# Mutations in a minibinder against peptidase inhibitor I78

The target was peptidase inhibitor I78, and the sequence used may represent one domain of it. The binding site spanned loop, strand and helix residues, mixing hydrophobic side chains with charged ones.

Target sequence: MMHRSLTVLLLAIGVSACATMQPPPEPAGPCAVTEPVKMRWAGAKFKLRDRDAVRHDAQARIARVLRPGDPATMDFRPERLNIMVDDFGQITDLTCG

Starting minibinder, 63 residues: SERERLRRAYLRPIRAVIEEARREGRPTAEGLDEVKGLLFDMLINELIPAEEAEAIIGEYRAA

The predicted pose of the binder on its target:
């Protein structure tokens, strides 16, 4: 049985190379917008296909997109990333709540 | 062809709002908000370049 575990570990090394092709694990939270995350995304054009990448960078379990003039929600959710986007599709800010 | 169909489906109501503003000679805040909402959906779905969306907003305001 110990031999099988060692063989699985060696296969896991090969699967680790394949794991670089797998989606990353879901973030545990809470949402955190660090300065490097802000610098990576602020000013970038927001594409819906990138929502999960922005969310993962901020360690958020969920994300929503907010436009100028959208009413702020009264609730605070520590797992939620707010992606603020201007009228022309550029990310203007990232916040948690 | 799916992208072209979606693009046309968004642009049709946008053009209708612009034509209404031209007929009445009066763009409204409500009409502008409707145009902006449709353009936002197009932008995040990569159905329109930002320069074209900006031009459409300018066209509505000039109506």
């Amino acid at each position: 049985m110990m031999h099988r575990s060692l063989t699985v570990l060696l296969l896991a090394i090969g699967v680790s190379a394949c794991a670089t092709m797998q989606p990353p694990p879901e973030p545990a939270g809470p949402c955190a917008v660090t300065e490097p995350v802000k610098m990576r995304w602020a000013g970038a054009k927001f594409k819906l296909r990138d929502r999960d990448a922005v969310r993962h960078d901020a360690q958020a379990r969920i994300a929503r997109v907010l436009r100028p003039g959208d009413p702020a929600t009264m609730d605070f959710r520590p797992e939620r990333l707010n992606i603020m986007v201007d009228d022309f599709g550029q990310i203007t800010d990232l916040t948690c709540g | 062809s799916e992208r072209e169909r979606l693009r046309r489906a968004y642009l049709r109501p946008i053009r209708a709002v612009i034509e209404e503003a031209r007929r009445e000679g009066r763009p409204t805040a409500e009409g502008l908000d409707e145009v902006k909402g449709l353009l936002f959906d197009m932008l995040i779905n990569e159905l329109i370049p930002a320069e074209e969306a900006e031009a459409i907003i300018g066209e509505y305001r000039a109506a």

All structures and effects described here were computed, not measured in the laboratory. In the starting model, the binder's second helix presented K36, F40, L43 and I44 to the target. Binder E46, in the following loop, met target K47 and R49, while E54 and I57 of the third helix lay against target F88. Each design was made from, and compared with, the best one so far, called the reference.

## 1. K36H and F40Q

Variant K36H/F40Q was predicted to lower affinity sharply. In the reference, binder K36 formed a salt bridge with target D87, and binder F40 rested on target V65, R67 and V85. The variant could not be placed reliably on the target. Histidine is mostly uncharged and glutamine is polar, so both interactions may have suffered, although the two effects could not be separated.

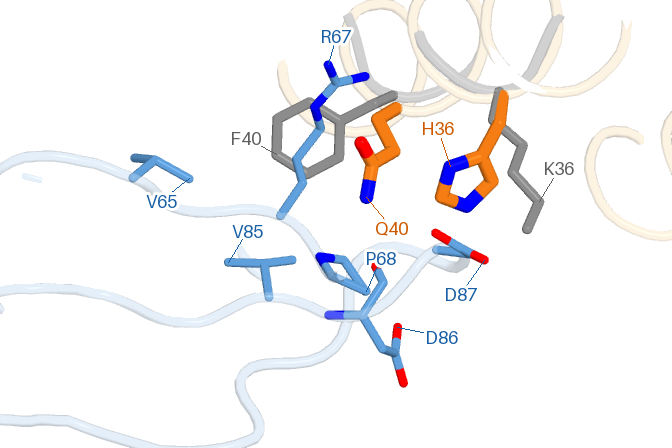
K36H and F40Q overlaid on the reference pose near target V65, R67, V85 and D87, with old side chains gray, new ones orange and target residues blue. The close-ups each come from a single predicted structure, whose polar contacts are dashed; the text counts only contacts that most of the models share.

## 2. G37D and E54G

Bearing G37D and E54G, the binder was expected to bind far less strongly. Its G37, in the second helix, had only grazed target R67, while its E54 had lain against target F88. No dependable binding mode emerged. Glycine at 54 removes the contacting side chain and tends to destabilize helices, but the new aspartate may also have contributed.

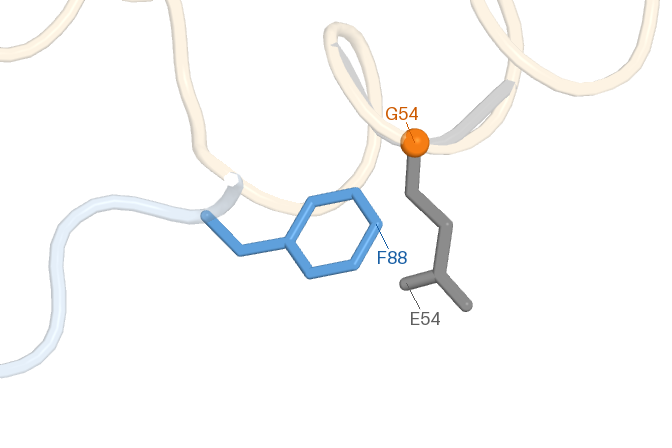
E54G overlaid on the reference pose beside target F88.

## 3. E54R

The E54R mutation was predicted to help greatly. Arginine lay against target F88 as glutamate had, and binder F40 lost its contact with target V65, so the contacts alone did not explain the gain. A positive side chain may suit this region better because F88 follows the acidic target residues D86 and D87. This design became the reference.

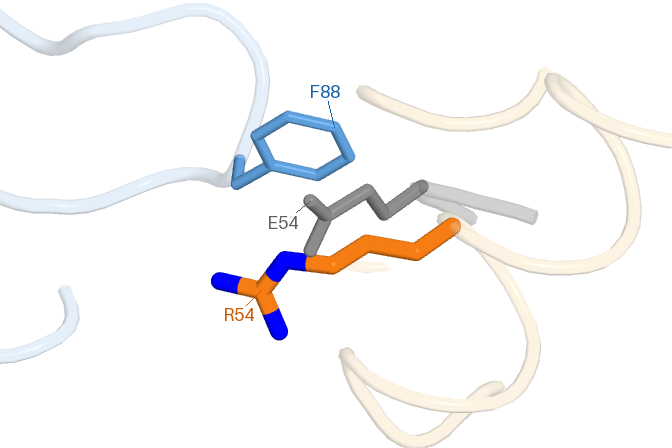
E54R beside target F88.

## 4. R54F and I57L

In the R54F/I57L variant, the binder's modelled hold on the target was far weaker. Both original residues had met target F88 from the third helix, and the variant's position was uncertain. Losing the charge at 54, adding a rigid ring there or reshaping the side chain at 57 could each have been responsible.

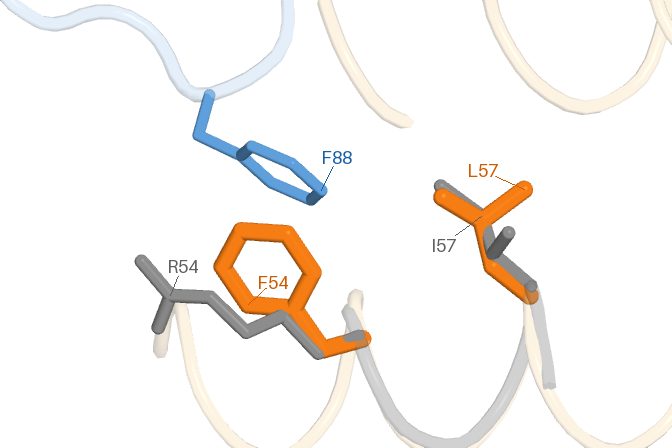
R54F and I57L overlaid on the reference pose around target F88.

## 5. L43I and R54K

The next design combined L43I with R54K, and predicted binding improved. Both positions kept their contact with target F88. Binder F40 regained target V65 and also reached D87, while binder K36 kept its salt bridge to D87 but no longer packed against it. These conservative mutations may have adjusted how the second helix sat, though neither could be credited alone. Both were carried forward.

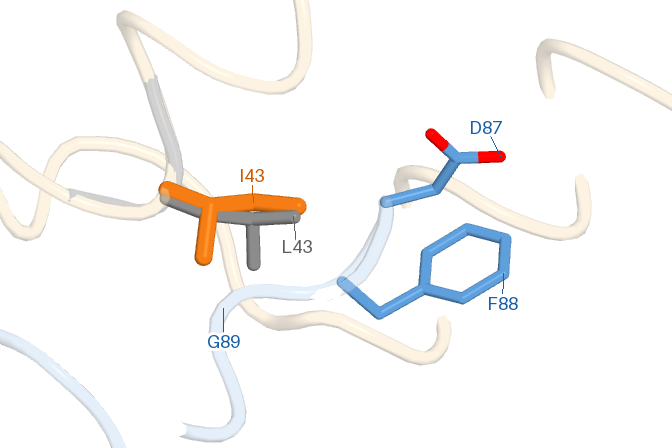
L43I beside target D87, F88 and G89.

## 6. K36R

Variant K36R was computed to reduce affinity. Arginine formed a salt bridge with target D87, as lysine had, so the contacts offered no clear explanation. Its broader charged group may have fitted this spot less well. The reference kept K36.

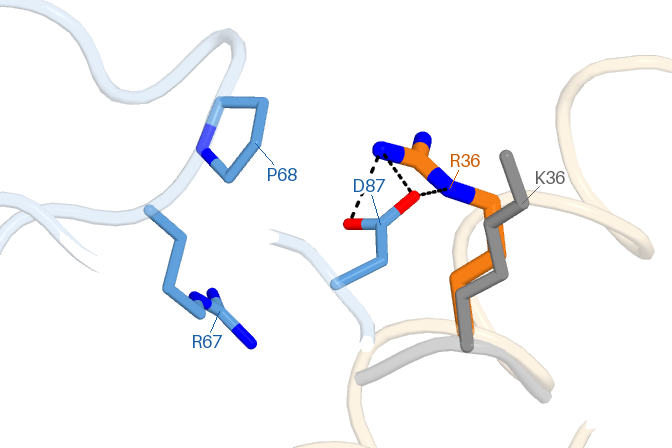
K36R near target R67, P68 and D87.

## 7. K54V

With the K54V mutation, the binder was predicted to bind much more weakly. Lysine had lain against target F88, whereas the valine variant found no well-defined placement. Valine is short, branched and uncharged, so it probably supplied neither the reach nor the electrostatics that suited this position.

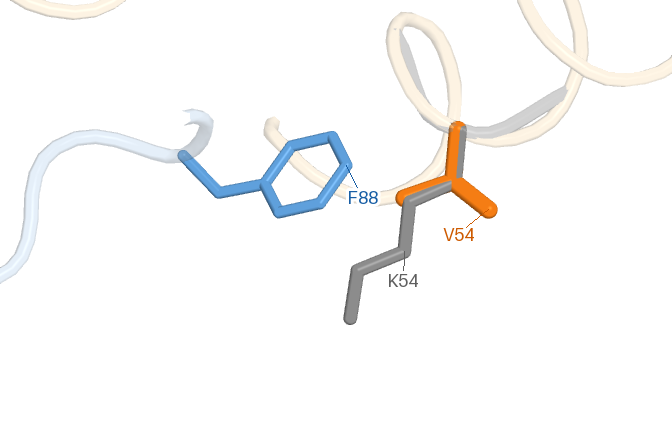
K54V overlaid on the reference pose beside target F88.

## 8. E46V

The E46V mutation appeared to hurt modelled binding severely. From the binder's loop, E46 had contacted target K47 and R49 and formed a salt bridge with the latter. The variant gave no trustworthy complex. A small hydrophobic side chain would leave these basic target residues without their acidic partner, which plausibly accounted for the loss.

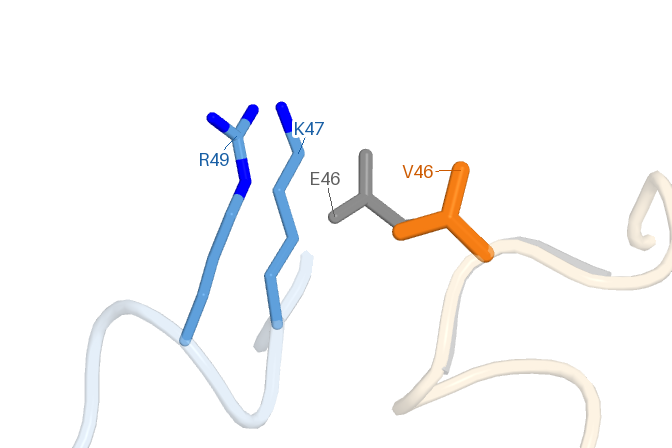
E46V overlaid on the reference pose near target K47 and R49.

## 9. I44P

In the I44P variant, the predicted grip on the target was much weaker. Binder I44, late in the second helix, had nestled against target F46 and L48 and made a backbone-to-backbone hydrogen bond with L48. The new arrangement could not be established. Proline lacks an amide hydrogen and constrains the backbone, so it likely disturbed the geometry behind both the bond and the packing.

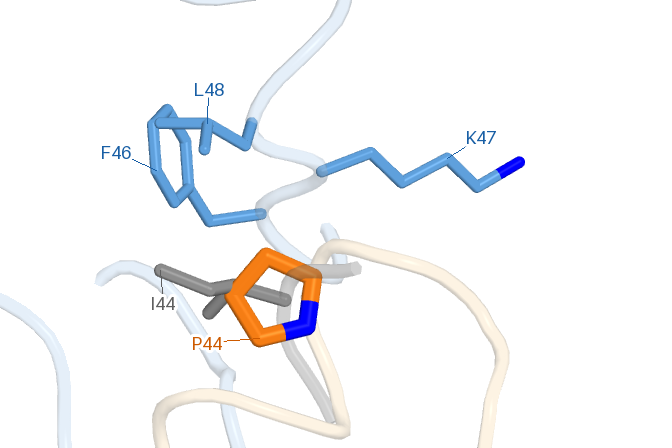
I44P overlaid on the reference pose near target F46, K47 and L48.

## 10. F40D and N45L

F40D and N45L were introduced together, and computed binding fell steeply. Binder F40 had covered target V65, R67, V85 and D87, whereas binder N45 had only brushed target L48. The variant had no reliable orientation. Aspartate would put a negative charge against two valines and near D87, making F40D the likelier cause, although it was not tested alone.

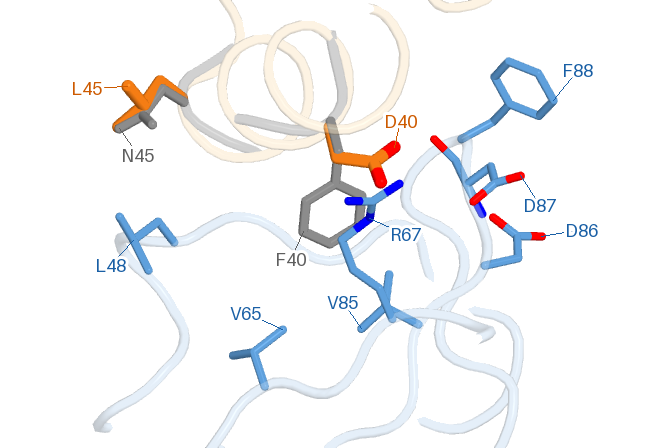
F40D and N45L overlaid on the reference pose near target L48, V65, R67, V85 and D87.

## 11. I57V

The I57V mutation was predicted to help. Valine, one carbon smaller than isoleucine, still touched target F88. Binder A53 now reached that ring too, and binder K36 again packed against target D87. The smaller side chain may have let the third helix settle closer around F88. This design became the reference, carrying I43, K54 and V57.

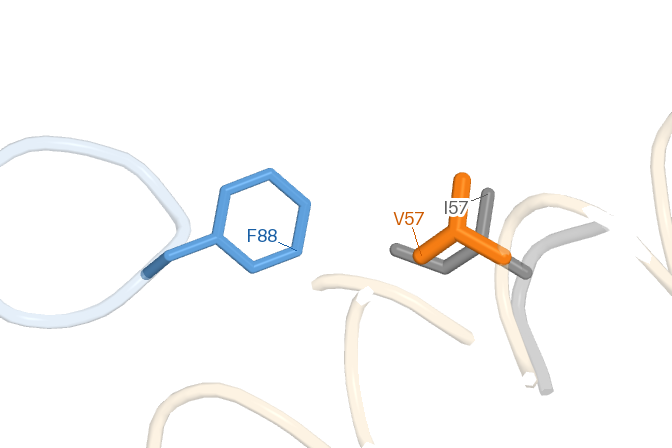
I57V beside target F88.

## 12. E46W

Variant E46W was predicted to lower affinity substantially. Glutamate had lain alongside target K47 and paired with R49, while the tryptophan variant could not be positioned with confidence. Aromatic rings can interact favorably with basic side chains, but here a bulky ring apparently could not replace the salt bridge.

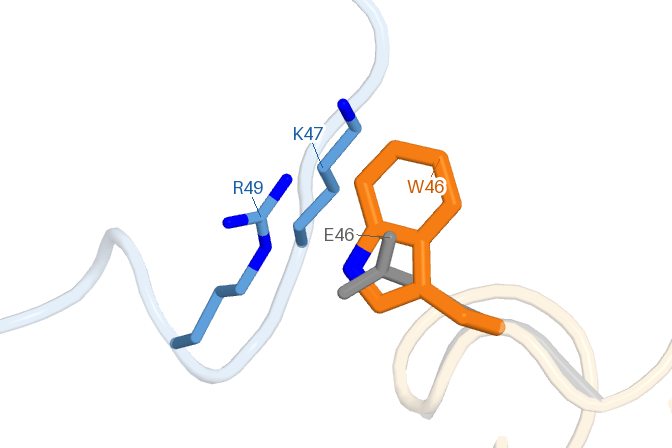
E46W overlaid on the reference pose near target K47 and R49.

## 13. A50Y

Bearing A50Y, the binder was expected to bind less strongly. Its A50, in the third helix, had scarcely reached target F88, whereas tyrosine contacted both F88 and target K45. Meanwhile, binder F40 gained target G89 but lost V65 and D87. The large ring may have won its local contacts by shifting the binder away from a better fit elsewhere. Alanine was retained.

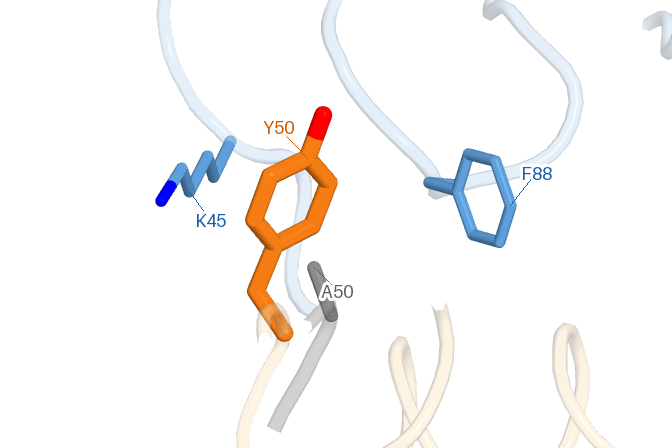
A50Y beside target K45 and F88.

## 14. I43E

The I43E mutation seemed to hurt considerably in the prediction. Binder I43 had offered target F88 a hydrophobic surface from the second helix, and no credible binding mode was found for the variant. Glutamate would be costly to bury against that ring and might also be repelled by the neighboring target D87.

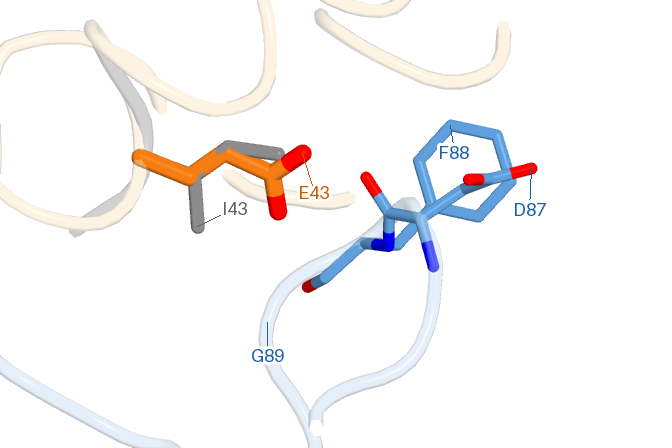
I43E overlaid on the reference pose near target D87, F88 and G89.

## 15. E46N

In the E46N variant, the binder's computed hold was far weaker. Asparagine made only glancing contact with target K47 and R49, and the salt bridge was gone. Binder I43 gained a backbone hydrogen bond to target K47, but binder I44 lost its packing against target L48. The shorter, neutral side chain apparently could not anchor the loop as glutamate had.

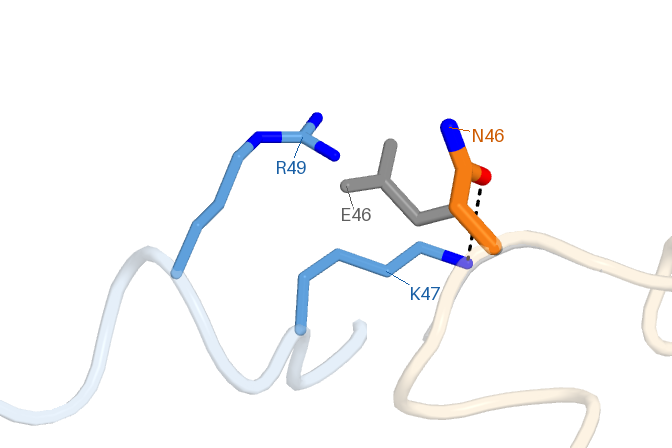
E46N near target K47 and R49.

## 16. E46Q

E46Q was examined next, and it weakened predicted binding. Glutamine kept the contact with target K47 and formed a hydrogen bond to R49 in place of the salt bridge. The penalty was smaller than with asparagine, suggesting that length preserved part of the interaction and that negative charge supplied the rest. The reference kept E46.

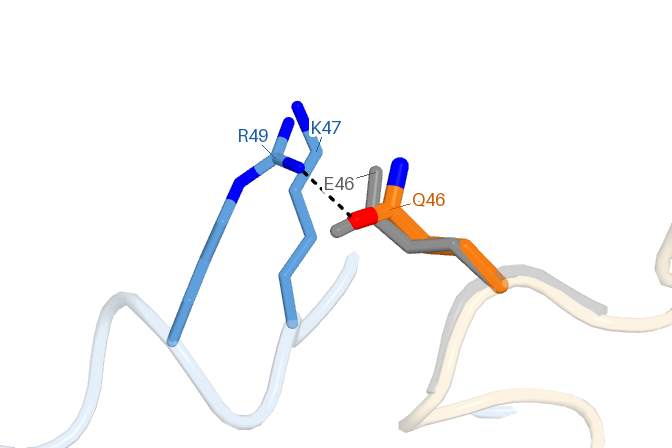
E46Q near target K47 and R49.

## 17. I43W

Variant I43W was computed to reduce affinity greatly. Isoleucine had sat against target F88, as had leucine earlier, but the tryptophan variant's placement was unresolved. Hydrophobic character alone therefore seemed insufficient, and the space beside F88 was probably too tight for so large a ring.

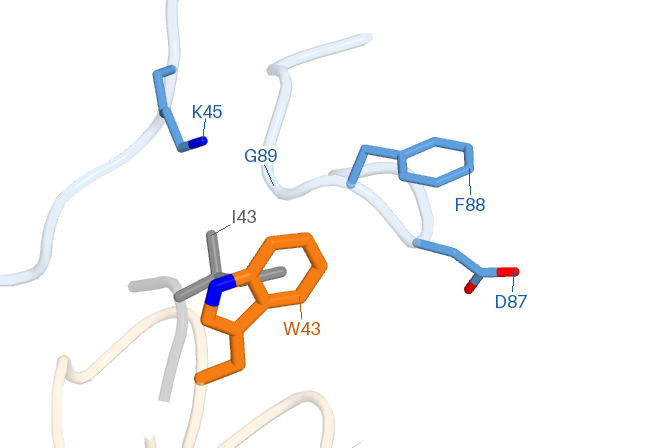
I43W near target K45, D87, F88 and G89.

## 18. K36Y and G37Y

Carrying K36Y and G37Y, the binder was predicted to bind far less tightly. Its K36 had packed against target D87 and paired with its charge, while its G37 lay at the edge of target R67. No dependable complex was obtained. Removal of the salt bridge, crowding by adjacent tyrosines, or both could have caused the loss.

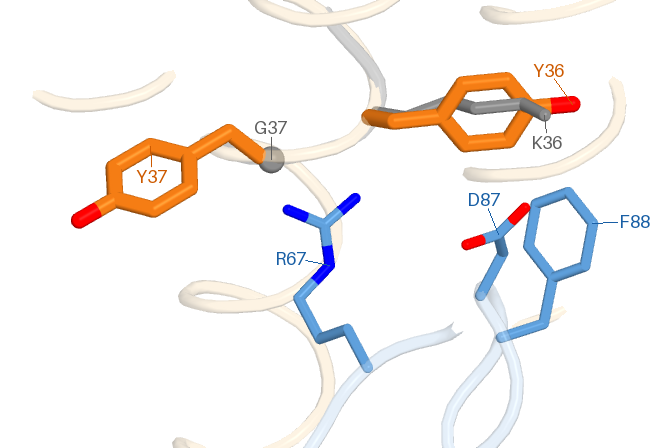
K36Y and G37Y overlaid on the reference pose near target R67, D87 and F88.

## 19. G37Q

The G37Q mutation seemed to do essentially nothing to predicted binding. Glutamine lay against target R67, which glycine had hardly touched. The added contact may have been worth too little to outweigh the cost of ordering a flexible polar side chain. The mutation was not carried forward.

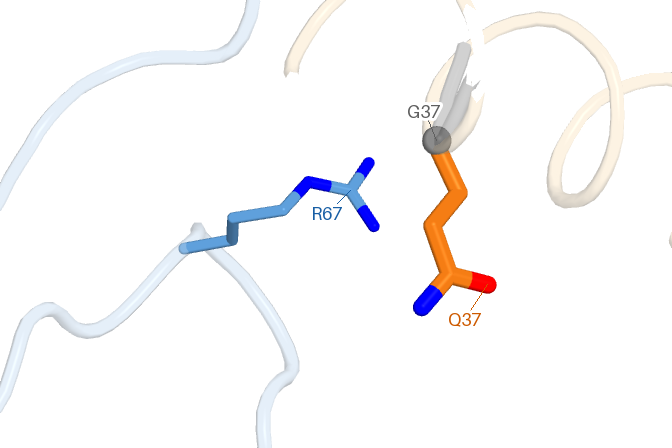
G37Q beside target R67.

## The best design and the target's preferences

The best design was design 11, which differed from the start by L43I, E54K and I57V. It was predicted to bind far better than the starting minibinder, and its interface was modelled with confidence.

Final sequence: SERERLRRAYLRPIRAVIEEARREGRPTAEGLDEVKGLLFDMIINELIPAEEAKAIVGEYRAA

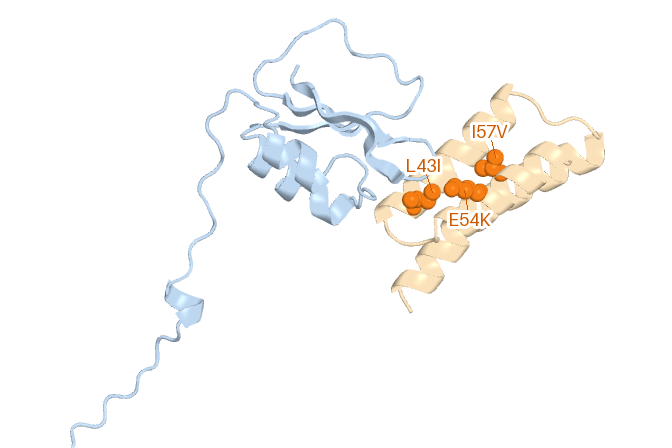
The whole final complex, with the target pale blue, the binder pale orange and the side chains that differ from the start shown as orange spheres.

The predictions favored a close fit around target F88, built from binder I43, A53, K54 and V57. Position 43 suited a medium-sized aliphatic side chain, and position 57 did better with valine than isoleucine. Position 54 favored a long, positively charged residue, although lysine was never compared with arginine in isolation.

Elsewhere, the best models paired binder K36 with target D87 and binder E46 with target R49, with lysine preferred over arginine at 36 and glutamate over every alternative tried at 46. They kept the binder's aromatic F40 over target V65, R67 and V85, though it was only ever replaced alongside another mutation. They also kept the hydrophobic binder I44 against target F46 and L48, with its backbone hydrogen bond intact.

The predictions disfavored proline at binder position 44, an acidic or very bulky residue at 43, valine at 54 and loss of the charge at 46. Extra contact at the rim was not enough in itself, since glutamine at 37 left predicted binding about the same and tyrosine at 50 weakened it.